Our target is a PRC-barrel domain-containing protein from Rubrobacter xylanophilus, or possibly one domain of it. The binder is a nanobody, a single antibody domain that reaches its target mainly through three loops, CDR1, CDR2 and CDR3. Every structure and every verdict on binding you will hear comes from computation; nothing here has been measured at the bench.

Here is the target: MEEANHRPDNPYTEWEGYEVLDAAGEPLGRVERTVYDAPSGVLKYLCVGGRAVPAEGLDAEPDRRRVLLPHPAEKVRSAPPLEERPDGDFDRRVRRHYGLERPR

The site mixes greasy and charged surface. Strands contribute L21, L68 and L69, along with the charged D59, E61, R64 and R66. Loops bring A23, A24, G25 and E26 on one side, and G57, L58, P70, H71 and P72 on another. K75 sits nearby on a helix.

And here is the nanobody we start from: QVQLQESGGGLVQAGGSLRLSCTTSGLRSSPAVLSWFRQAPGEEREFVGAILWSSGSTDYADSVKGRFTISRDNAKNTFYLQMNSLKTEDTAVYYCAARSFSSSSSAGGEIYWGQGTQVTVSS

A model of the two together, with the target as the first chain:
């Protein structure tokens, strides 16, 4: 949802510039953008290297200004580019790429 | 001193299973990432999978996804690699690794490696 990217009420804009570490603990890049869904209060995505990264399953360390991902760098680099106005079809593609669609 | 010790390797027929263990000692703080790597003869060490400390979230290399599972037992300072449906191409020395950020000023932290355990899958 684009509505959250530049709004004062998106608390995750603070994360822009955080260092992102991959599954090996190696630097992958920085958070370029956050996508926050205000109606649900859920952080949906980070943008790293222009690519969408789901917020599900990450470890955030705000006191160290970094985010850790369980994903290897190559998975992130091959992910769908983050769209300017992500929709439900985009969300489904991203979640499929990261293996997060399974019902539980 | 920080030590990581793998165990559970051995010889197994294709289609079989093994469970590897990695016991950690001497870490001054909880590791941020726990990972498994492997290295076949004449090849570079490759990523197998990882588990994050706080969330418990996991991911795996495509070549092992659906067959290998990482888990941990924090009370025993041990994490595991359950390997199912083994193939001959899984033959390698398997290493566990822990990434720890014991210094508040260290951006990269330190990575610690085990000595490795041999897994051999025969056809």
């Amino acid at each position: 949802m684009e509505e959250a990217n530049h709004r004062p009420d998106n608390p995750y804009t603070e994360w822009e510039g955080y260092e992102v570490l991959d599954a090996a603990g190696e630097p992958l890049g920085r958070v370029e953008r956050t996508v926050y869904d205000a109606p649900s209060g859920v952080l949906k995505y980070l943008c790293v290297g222009g690519r969408a990264v789901p917020a599900e399953g990450l470890d955030a360390e705000p006191d160290r200004r970094r985010v850790l991902l369980p994903h290897p760098a190559e998975k992130v680099r091959s992910a769908p580019p983050l769209e300017e106005r992500p929709d439900g079809d985009f969300d489904r593609r991203v979640r499929r790429h990261y293996g997060l669609e399974r019902p539980r | 001193q920080v030590q990581l010790q793998e165990s559970g390797g051995g010889l197994v027929q294709a289609g079989g299973s093994l469970r590897l263990s990695c016991t950690t000692s001497g870490l001054r703080s909880s590791p941020a990432v726990l990972s498994w790597f492997r290295q076949a003869p004449g090849e570079e060490r490759e990523f197998v999978g990882a588990i994050l400390w706080s969330s418990g979230s996991t991911d795996y290399a495509d070549s092992v996804k659906g067959r290998f599972t990482i888990s941990r037992d924090n009370a025993k300072n041990t994490f595991y690699l359950q390997m199912n449906s083994l193939k001959t191409e899984d033959t390698a020395v398997y290493y566990c690794a822990a990434r720890s950020f014991s210094s508040s000023s260290s951006a990269g932290g330190e990575i610690y490696w085990g000595q490795g355990t041999q897994v051999t899958v025969s056809s």

Numbers simply count along each chain as shown, not by an antibody scheme. In the starting model, the binder's L52, in CDR2, lies against the target's L58, D59, L68, L69 and P70. The binder's framework residues F37 and F47 cover the alanine loop. The binder's own D59 forms a salt bridge with the target's K75, and its R99 forms one with the target's E26. This is our first current lead, and each replacement is made on whichever design leads at the time.

We begin in CDR3 with F101→Y. The phenylalanine rests on the target's L21 and R66, and tyrosine keeps the ring but adds a hydroxyl. With F101→Y, the binder is predicted to hold the target far less firmly. The model no longer settles on a trustworthy arrangement, so there are no new contacts to read, and the old ones don't explain so large a drop. The current lead stays.

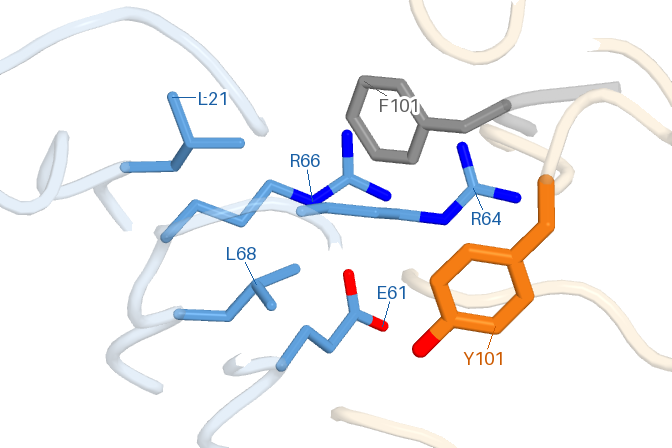
F101→Y in the binder's CDR3, old side chain gray and new one orange, with the target's L21, E61, R64, R66 and L68 in blue. Each close-up shows one of several predicted models, with close polar atoms joined by dashes; the text counts only contacts that most of the models share.

Next, also in CDR3, comes R99→I. The arginine lies against the target's G25 and pairs with the acidic E26. In the R99→I variant, the interaction with the target is predicted to be weakened. Isoleucine leans on A24 and G25, but the salt bridge is gone, and A50, L52 and S57 of the binder each lose a contact too. Probably a greasy side chain can't replace the arginine's charge beside an acid. The lead is unchanged.

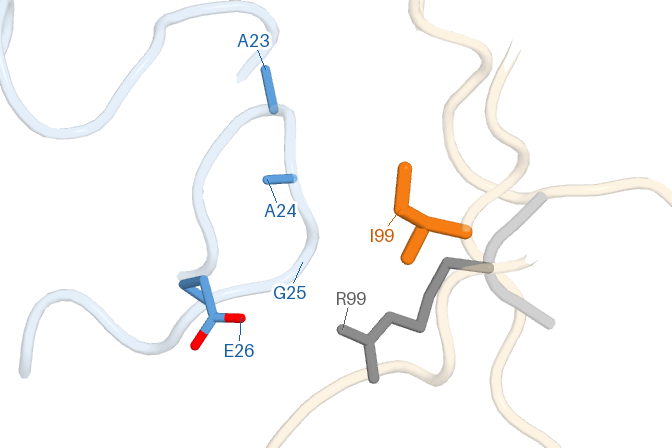
R99→I in the binder's CDR3, with the target's A23, A24, G25 and E26.

Further along the same loop we try S103→A. This serine has no steady contact with the target. S103→A is predicted to leave binding to the target about unchanged. Alanine touches nothing either, and a small change away from the interface would be expected to matter little. The serine stays in the lead.

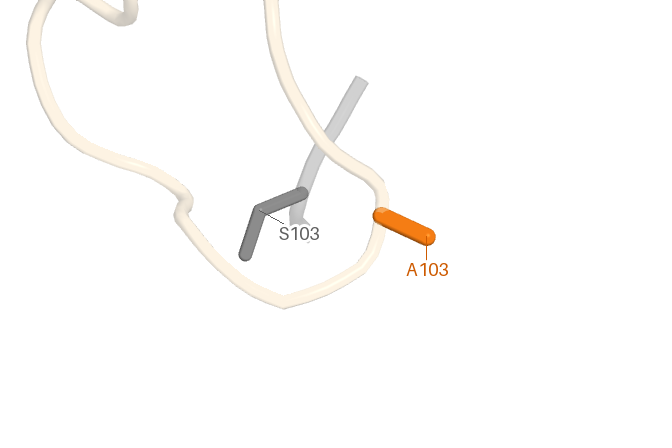
S103→A in the binder's CDR3, with no target residue close enough to draw.

Now CDR1, and V33→L. The valine packs against the target's L68. With V33→L, the computed binder holds the target far less firmly. No dependable arrangement comes out of the model. Leucine is just as greasy, so the likelier problem is fit: the larger side chain may not suit the space. We keep the valine.

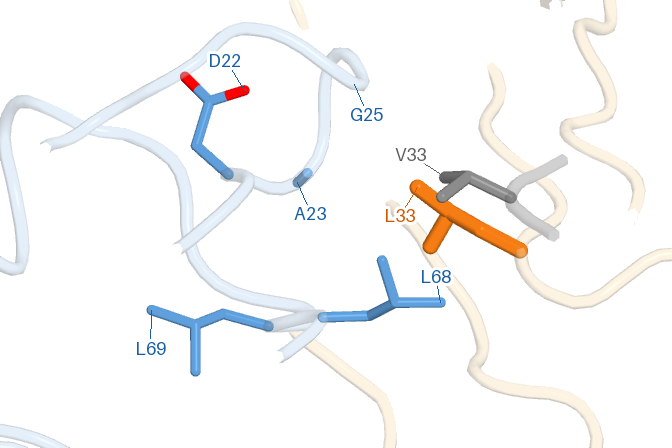
V33→L in the binder's CDR1, with the target's D22, A23, G25, L68 and L69.

In CDR2 we turn to S54→D. The binder's S54 hydrogen-bonds through its backbone to the target's D59, and also packs against it. In the S54→D variant, the interaction with the target is predicted to be greatly weakened. Again the model gives no pose we can rely on. The likely reason is charge: the replacement sets one acid beside another. The lead does not move.

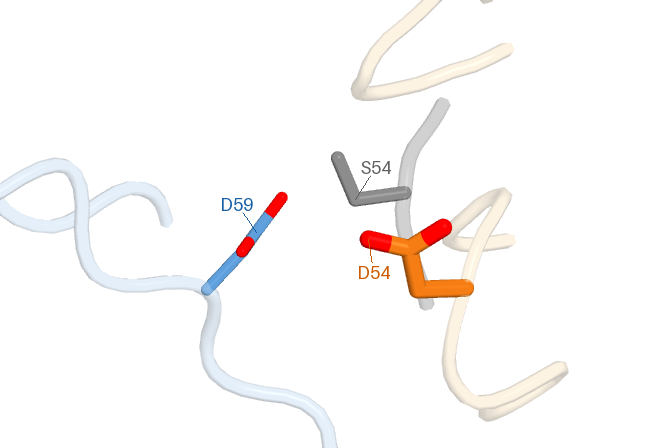
S54→D in the binder's CDR2, with the target's D59.

Near the end of CDR3 sits I111, and the replacement is I111→T. The isoleucine only grazes the target's A24. I111→T is predicted to strengthen binding to the target greatly. The threonine side chain now hydrogen-bonds to the backbone of A24, although S55 and S57 of the binder each give up a contact. It seems that a small polar side chain finds a partner where a greasy one found little. I111→T is carried forward into the new current lead.

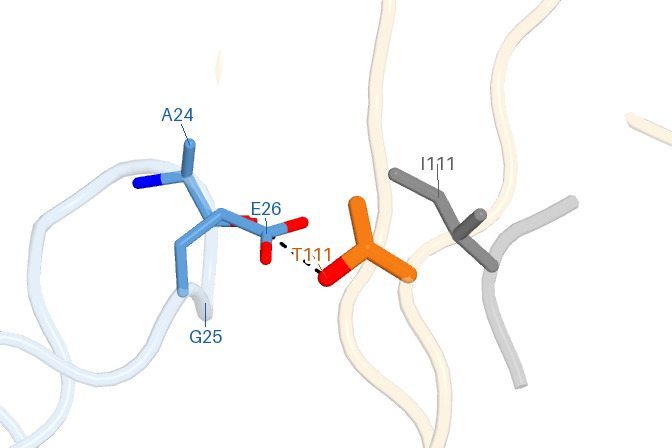
I111→T in the binder's CDR3, with the target's A24, G25 and E26.

Back to CDR1 with V33→I. In this lead, the valine packs against the target's A23. With V33→I, the binder is expected to hold the target more firmly. The isoleucine keeps A23 and adds L68, and A50 of the binder picks up P70, while R99 loses a hydrogen bond to the backbone of G25. Isoleucine and leucine are equal in size, so shape, not bulk alone, probably decides what fits here. V33→I joins I111→T in the lead.

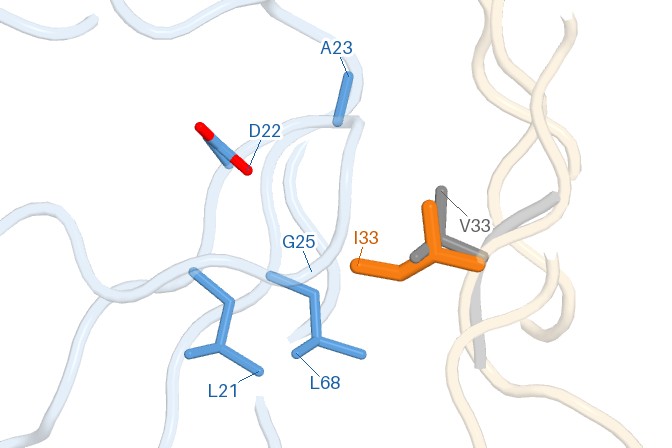
V33→I in the binder's CDR1, with the target's L21, D22, A23, G25 and L68.

We return to position 111 with T111→D. The threonine is holding the backbone of the target's A24. In the T111→D variant, the interaction with the target is predicted to be greatly weakened. The whole pose shifts, the aspartate finds no steady contact, and A50 loses P70. A likely reason is that the added negative charge has no partner here. Threonine remains.

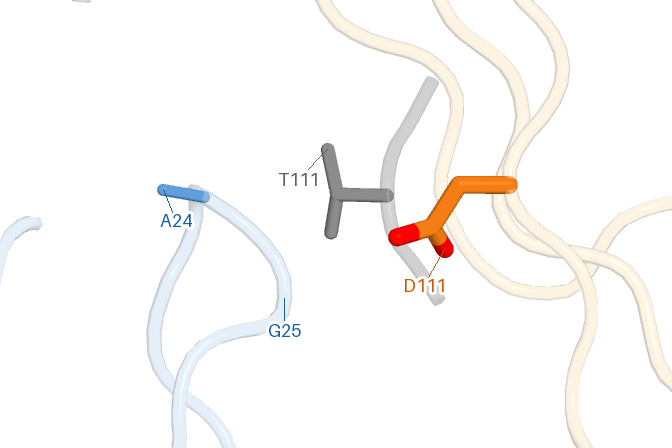
T111→D in the binder's CDR3, with the target's A24 and G25.

In CDR2, one step along from S54, we make S55→D. The binder's S55 hydrogen-bonds to the target's D59 with both its backbone and its side chain. S55→D is predicted to weaken binding to the target greatly. The model loses its confidence in any pose. As at position 54, two acids probably repel each other. The serine stays.

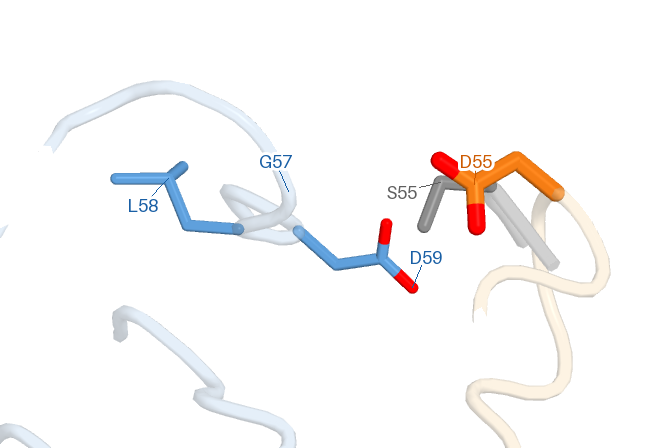
S55→D in the binder's CDR2, with the target's G57, L58 and D59.

So what about S54→N? The serine's backbone bonds to the target's D59, and asparagine is polar but uncharged. With S54→N, the modelled binder holds the target about as firmly. The backbone bond survives, and R99 regains its hydrogen bond to the backbone of G25. Compared with aspartate, this suggests that position 54 tolerates extra size better than negative charge. There is no gain, so the lead keeps its serine.

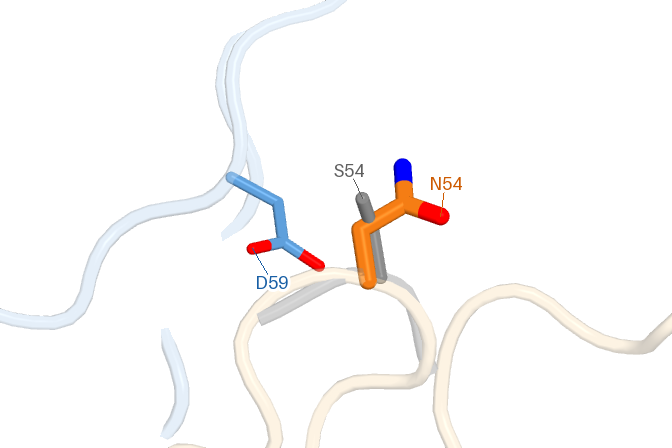
S54→N in the binder's CDR2, with the target's D59.

At position 99 we now try R99→S. In the current lead, the arginine packs against the target's L21 and G25. In the R99→S variant, the interaction with the target is predicted to be greatly weakened. Serine merely brushes A24 and G25, and the binder's S54 loses its backbone bond to D59. The short side chain is probably unable to cover what the long arginine covers. The arginine stays.

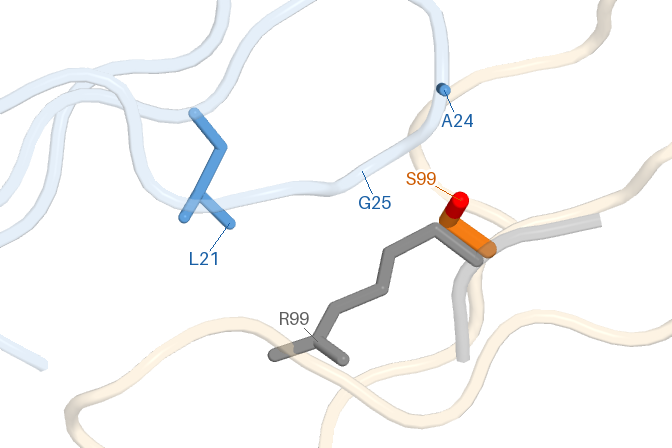
R99→S in the binder's CDR3, with the target's L21, A24 and G25.

In CDR1 there is S35→N. The serine side chain hydrogen-bonds to the backbone of the target's A23. S35→N is predicted to leave binding to the target about unchanged. Asparagine makes the same bond, as another small polar side chain plausibly can. Around it, contacts trade places: S54, S55 and S57 gain some, while I33, A50 and T111 lose some, including T111's bond to A24. The lead stands as it was.

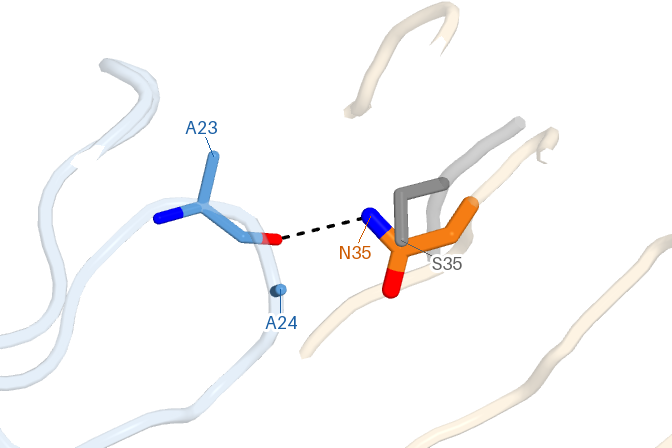
S35→N in the binder's CDR1, with the target's A23 and A24.

Position 101 comes round again, with F101→D. The phenylalanine now packs only on the target's R66. With F101→D, the binder is predicted to hold the target more firmly. The aspartate forms salt bridges with both R64 and R66, even though the acidic E61 is close by, and R99 again bonds to the backbone of G25. An acid facing two arginines is a sensible charge match. F101→D goes into the lead, alongside I111→T and V33→I.

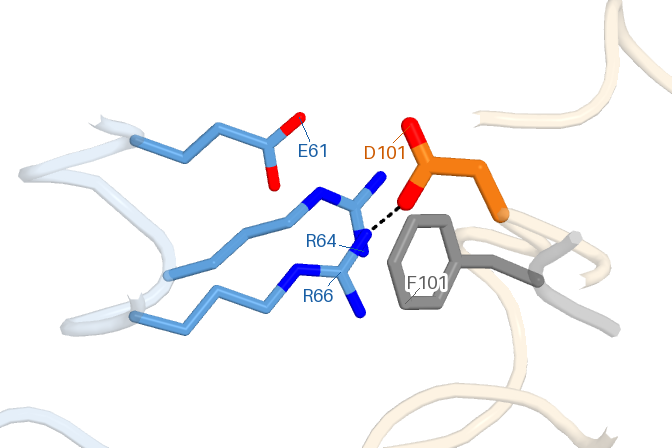
F101→D in the binder's CDR3, with the target's E61, R64 and R66.

On this new lead we make S55→H. The serine bonds to the target's D59 through backbone and side chain. In the S55→H variant, the interaction with the target is predicted to be largely preserved. Histidine keeps a side-chain hydrogen bond to D59 and packs against it, while the backbone bonds from positions 54 and 55 disappear. The new contacts may offset the lost ones. The serine is kept.

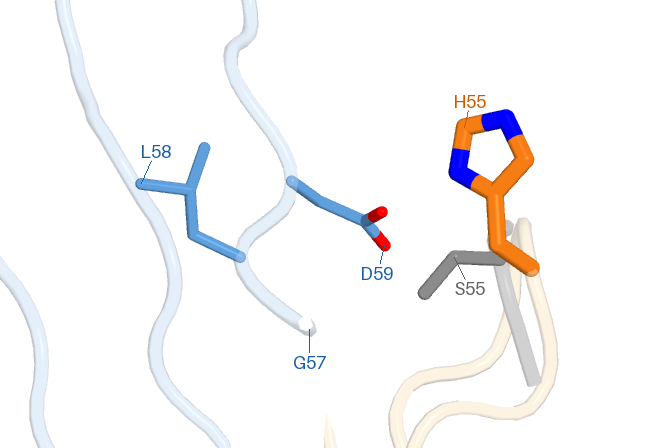
S55→H in the binder's CDR2, with the target's G57, L58 and D59.

A plainer test of the same serine, with the same two bonds to D59, is S55→A. S55→A is predicted to leave binding to the target about unchanged. Alanine packs against D59 but makes neither bond, and the binder also loses S54's backbone bond and A50's contact with P70. The side-chain bond, then, seems dispensable, and aspartate's trouble here looks more like its charge than the loss of serine. The lead holds.

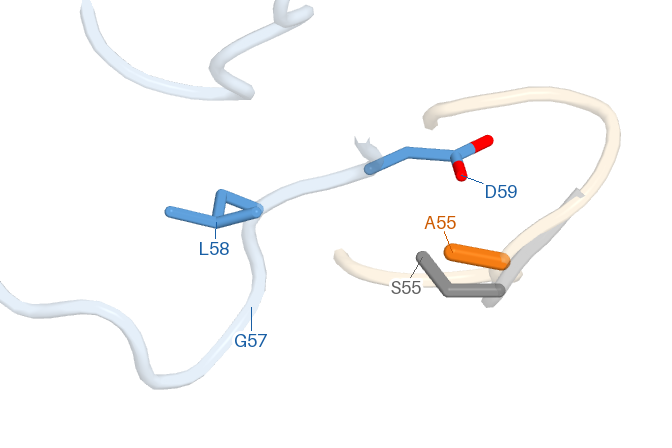
S55→A in the binder's CDR2, with the target's G57, L58 and D59.

Back in CDR3, D101→E lengthens the acid that bridges to the target's R64 and R66. With D101→E, the binder is predicted to hold the target about as firmly. Glutamate keeps both salt bridges and also packs on R64. Both acids carry the same charge, which is probably what counts. Aspartate remains in the lead.

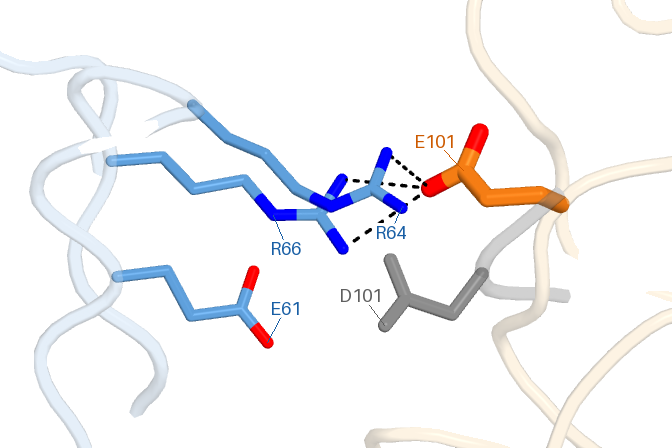
D101→E in the binder's CDR3, with the target's E61, R64 and R66.

Does R99→I fare differently on this lead? The arginine packs on the target's L21 and G25 and bonds to G25's backbone, though it also sits near the like-charged R66. In the R99→I variant, the interaction with the target is predicted to be greatly weakened. Isoleucine packs on A24 and G25, but the hydrogen bond goes, and so does D101's salt bridge with R66. Greasy contact alone again seems a poor substitute for arginine, even with a like charge nearby. The arginine stays.

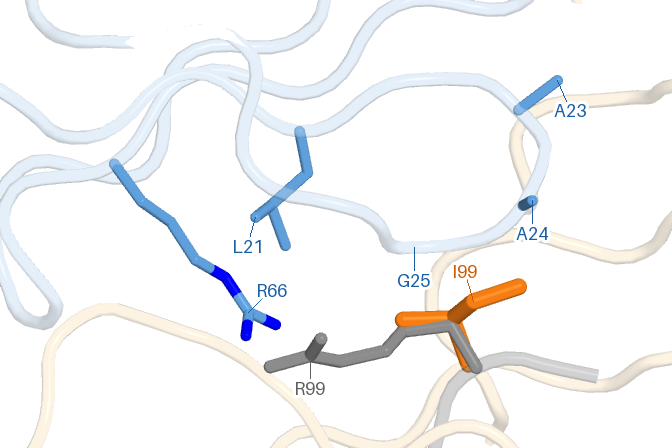
R99→I on the later lead, with the target's L21, A23, A24, G25 and R66.

Finally, in CDR2, we have T58→Q. The threonine only skims the target's P70. T58→Q is predicted to leave binding to the target about unchanged. Glutamine skims the same proline, so a longer polar side chain appears to gain nothing. The lead keeps its threonine.

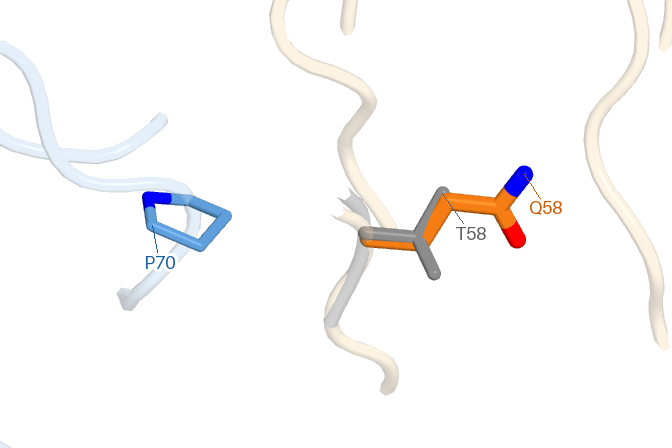
T58→Q in the binder's CDR2, with the target's P70.

That closes the series. The best design overall is the starting nanobody with I111→T, V33→I and F101→D, and it is predicted to bind far more firmly than the start.

Its sequence: QVQLQESGGGLVQAGGSLRLSCTTSGLRSSPAILSWFRQAPGEEREFVGAILWSSGSTDYADSVKGRFTISRDNAKNTFYLQMNSLKTEDTAVYYCAARSDSSSSSAGGETYWGQGTQVTVSS

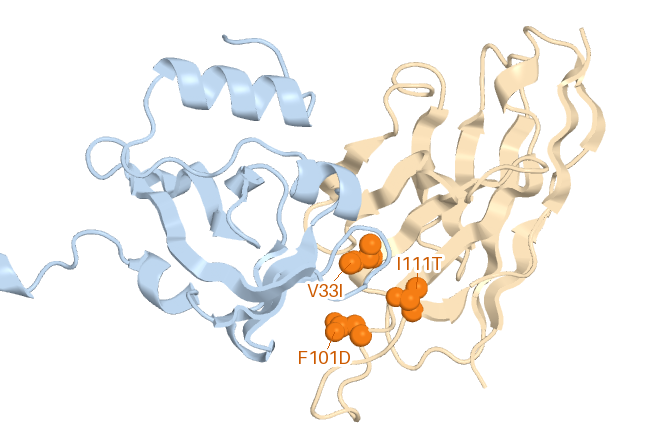
The whole final complex, target pale blue and binder pale orange, with the side chains that differ from the start shown as orange spheres.

So what does this target want from a binder? At position 33, the predictions favor isoleucine, lying against A23 and L68; leucine fails, though it was tried only on the starting design. At 99 they favor arginine, since neither a greasy nor a short polar replacement holds up. At 101 they favor an acid, aspartate or glutamate, facing R64 and R66. Tyrosine does badly there, for reasons the contacts leave open. At 111, a small, uncharged polar side chain such as threonine suits the backbone of A24, and aspartate does not.

Opposite the target's D59, keep positions 54 and 55 free of negative charge. Neutral choices are tolerated there: serine or asparagine at 54, and serine, alanine or histidine at 55. Position 35 accepts serine or asparagine, while 58 and 103 seem to matter little, at least for the changes tried.

The binder's F37, F47, L52 and D59 also line the modelled interface from start to finish. None of them was ever replaced, so their importance is a reasonable guess, not something these predictions have tested. The broad lesson is to match charge with opposite charge, give exposed backbone a polar partner, and fill the greasy patch with a side chain of the right shape.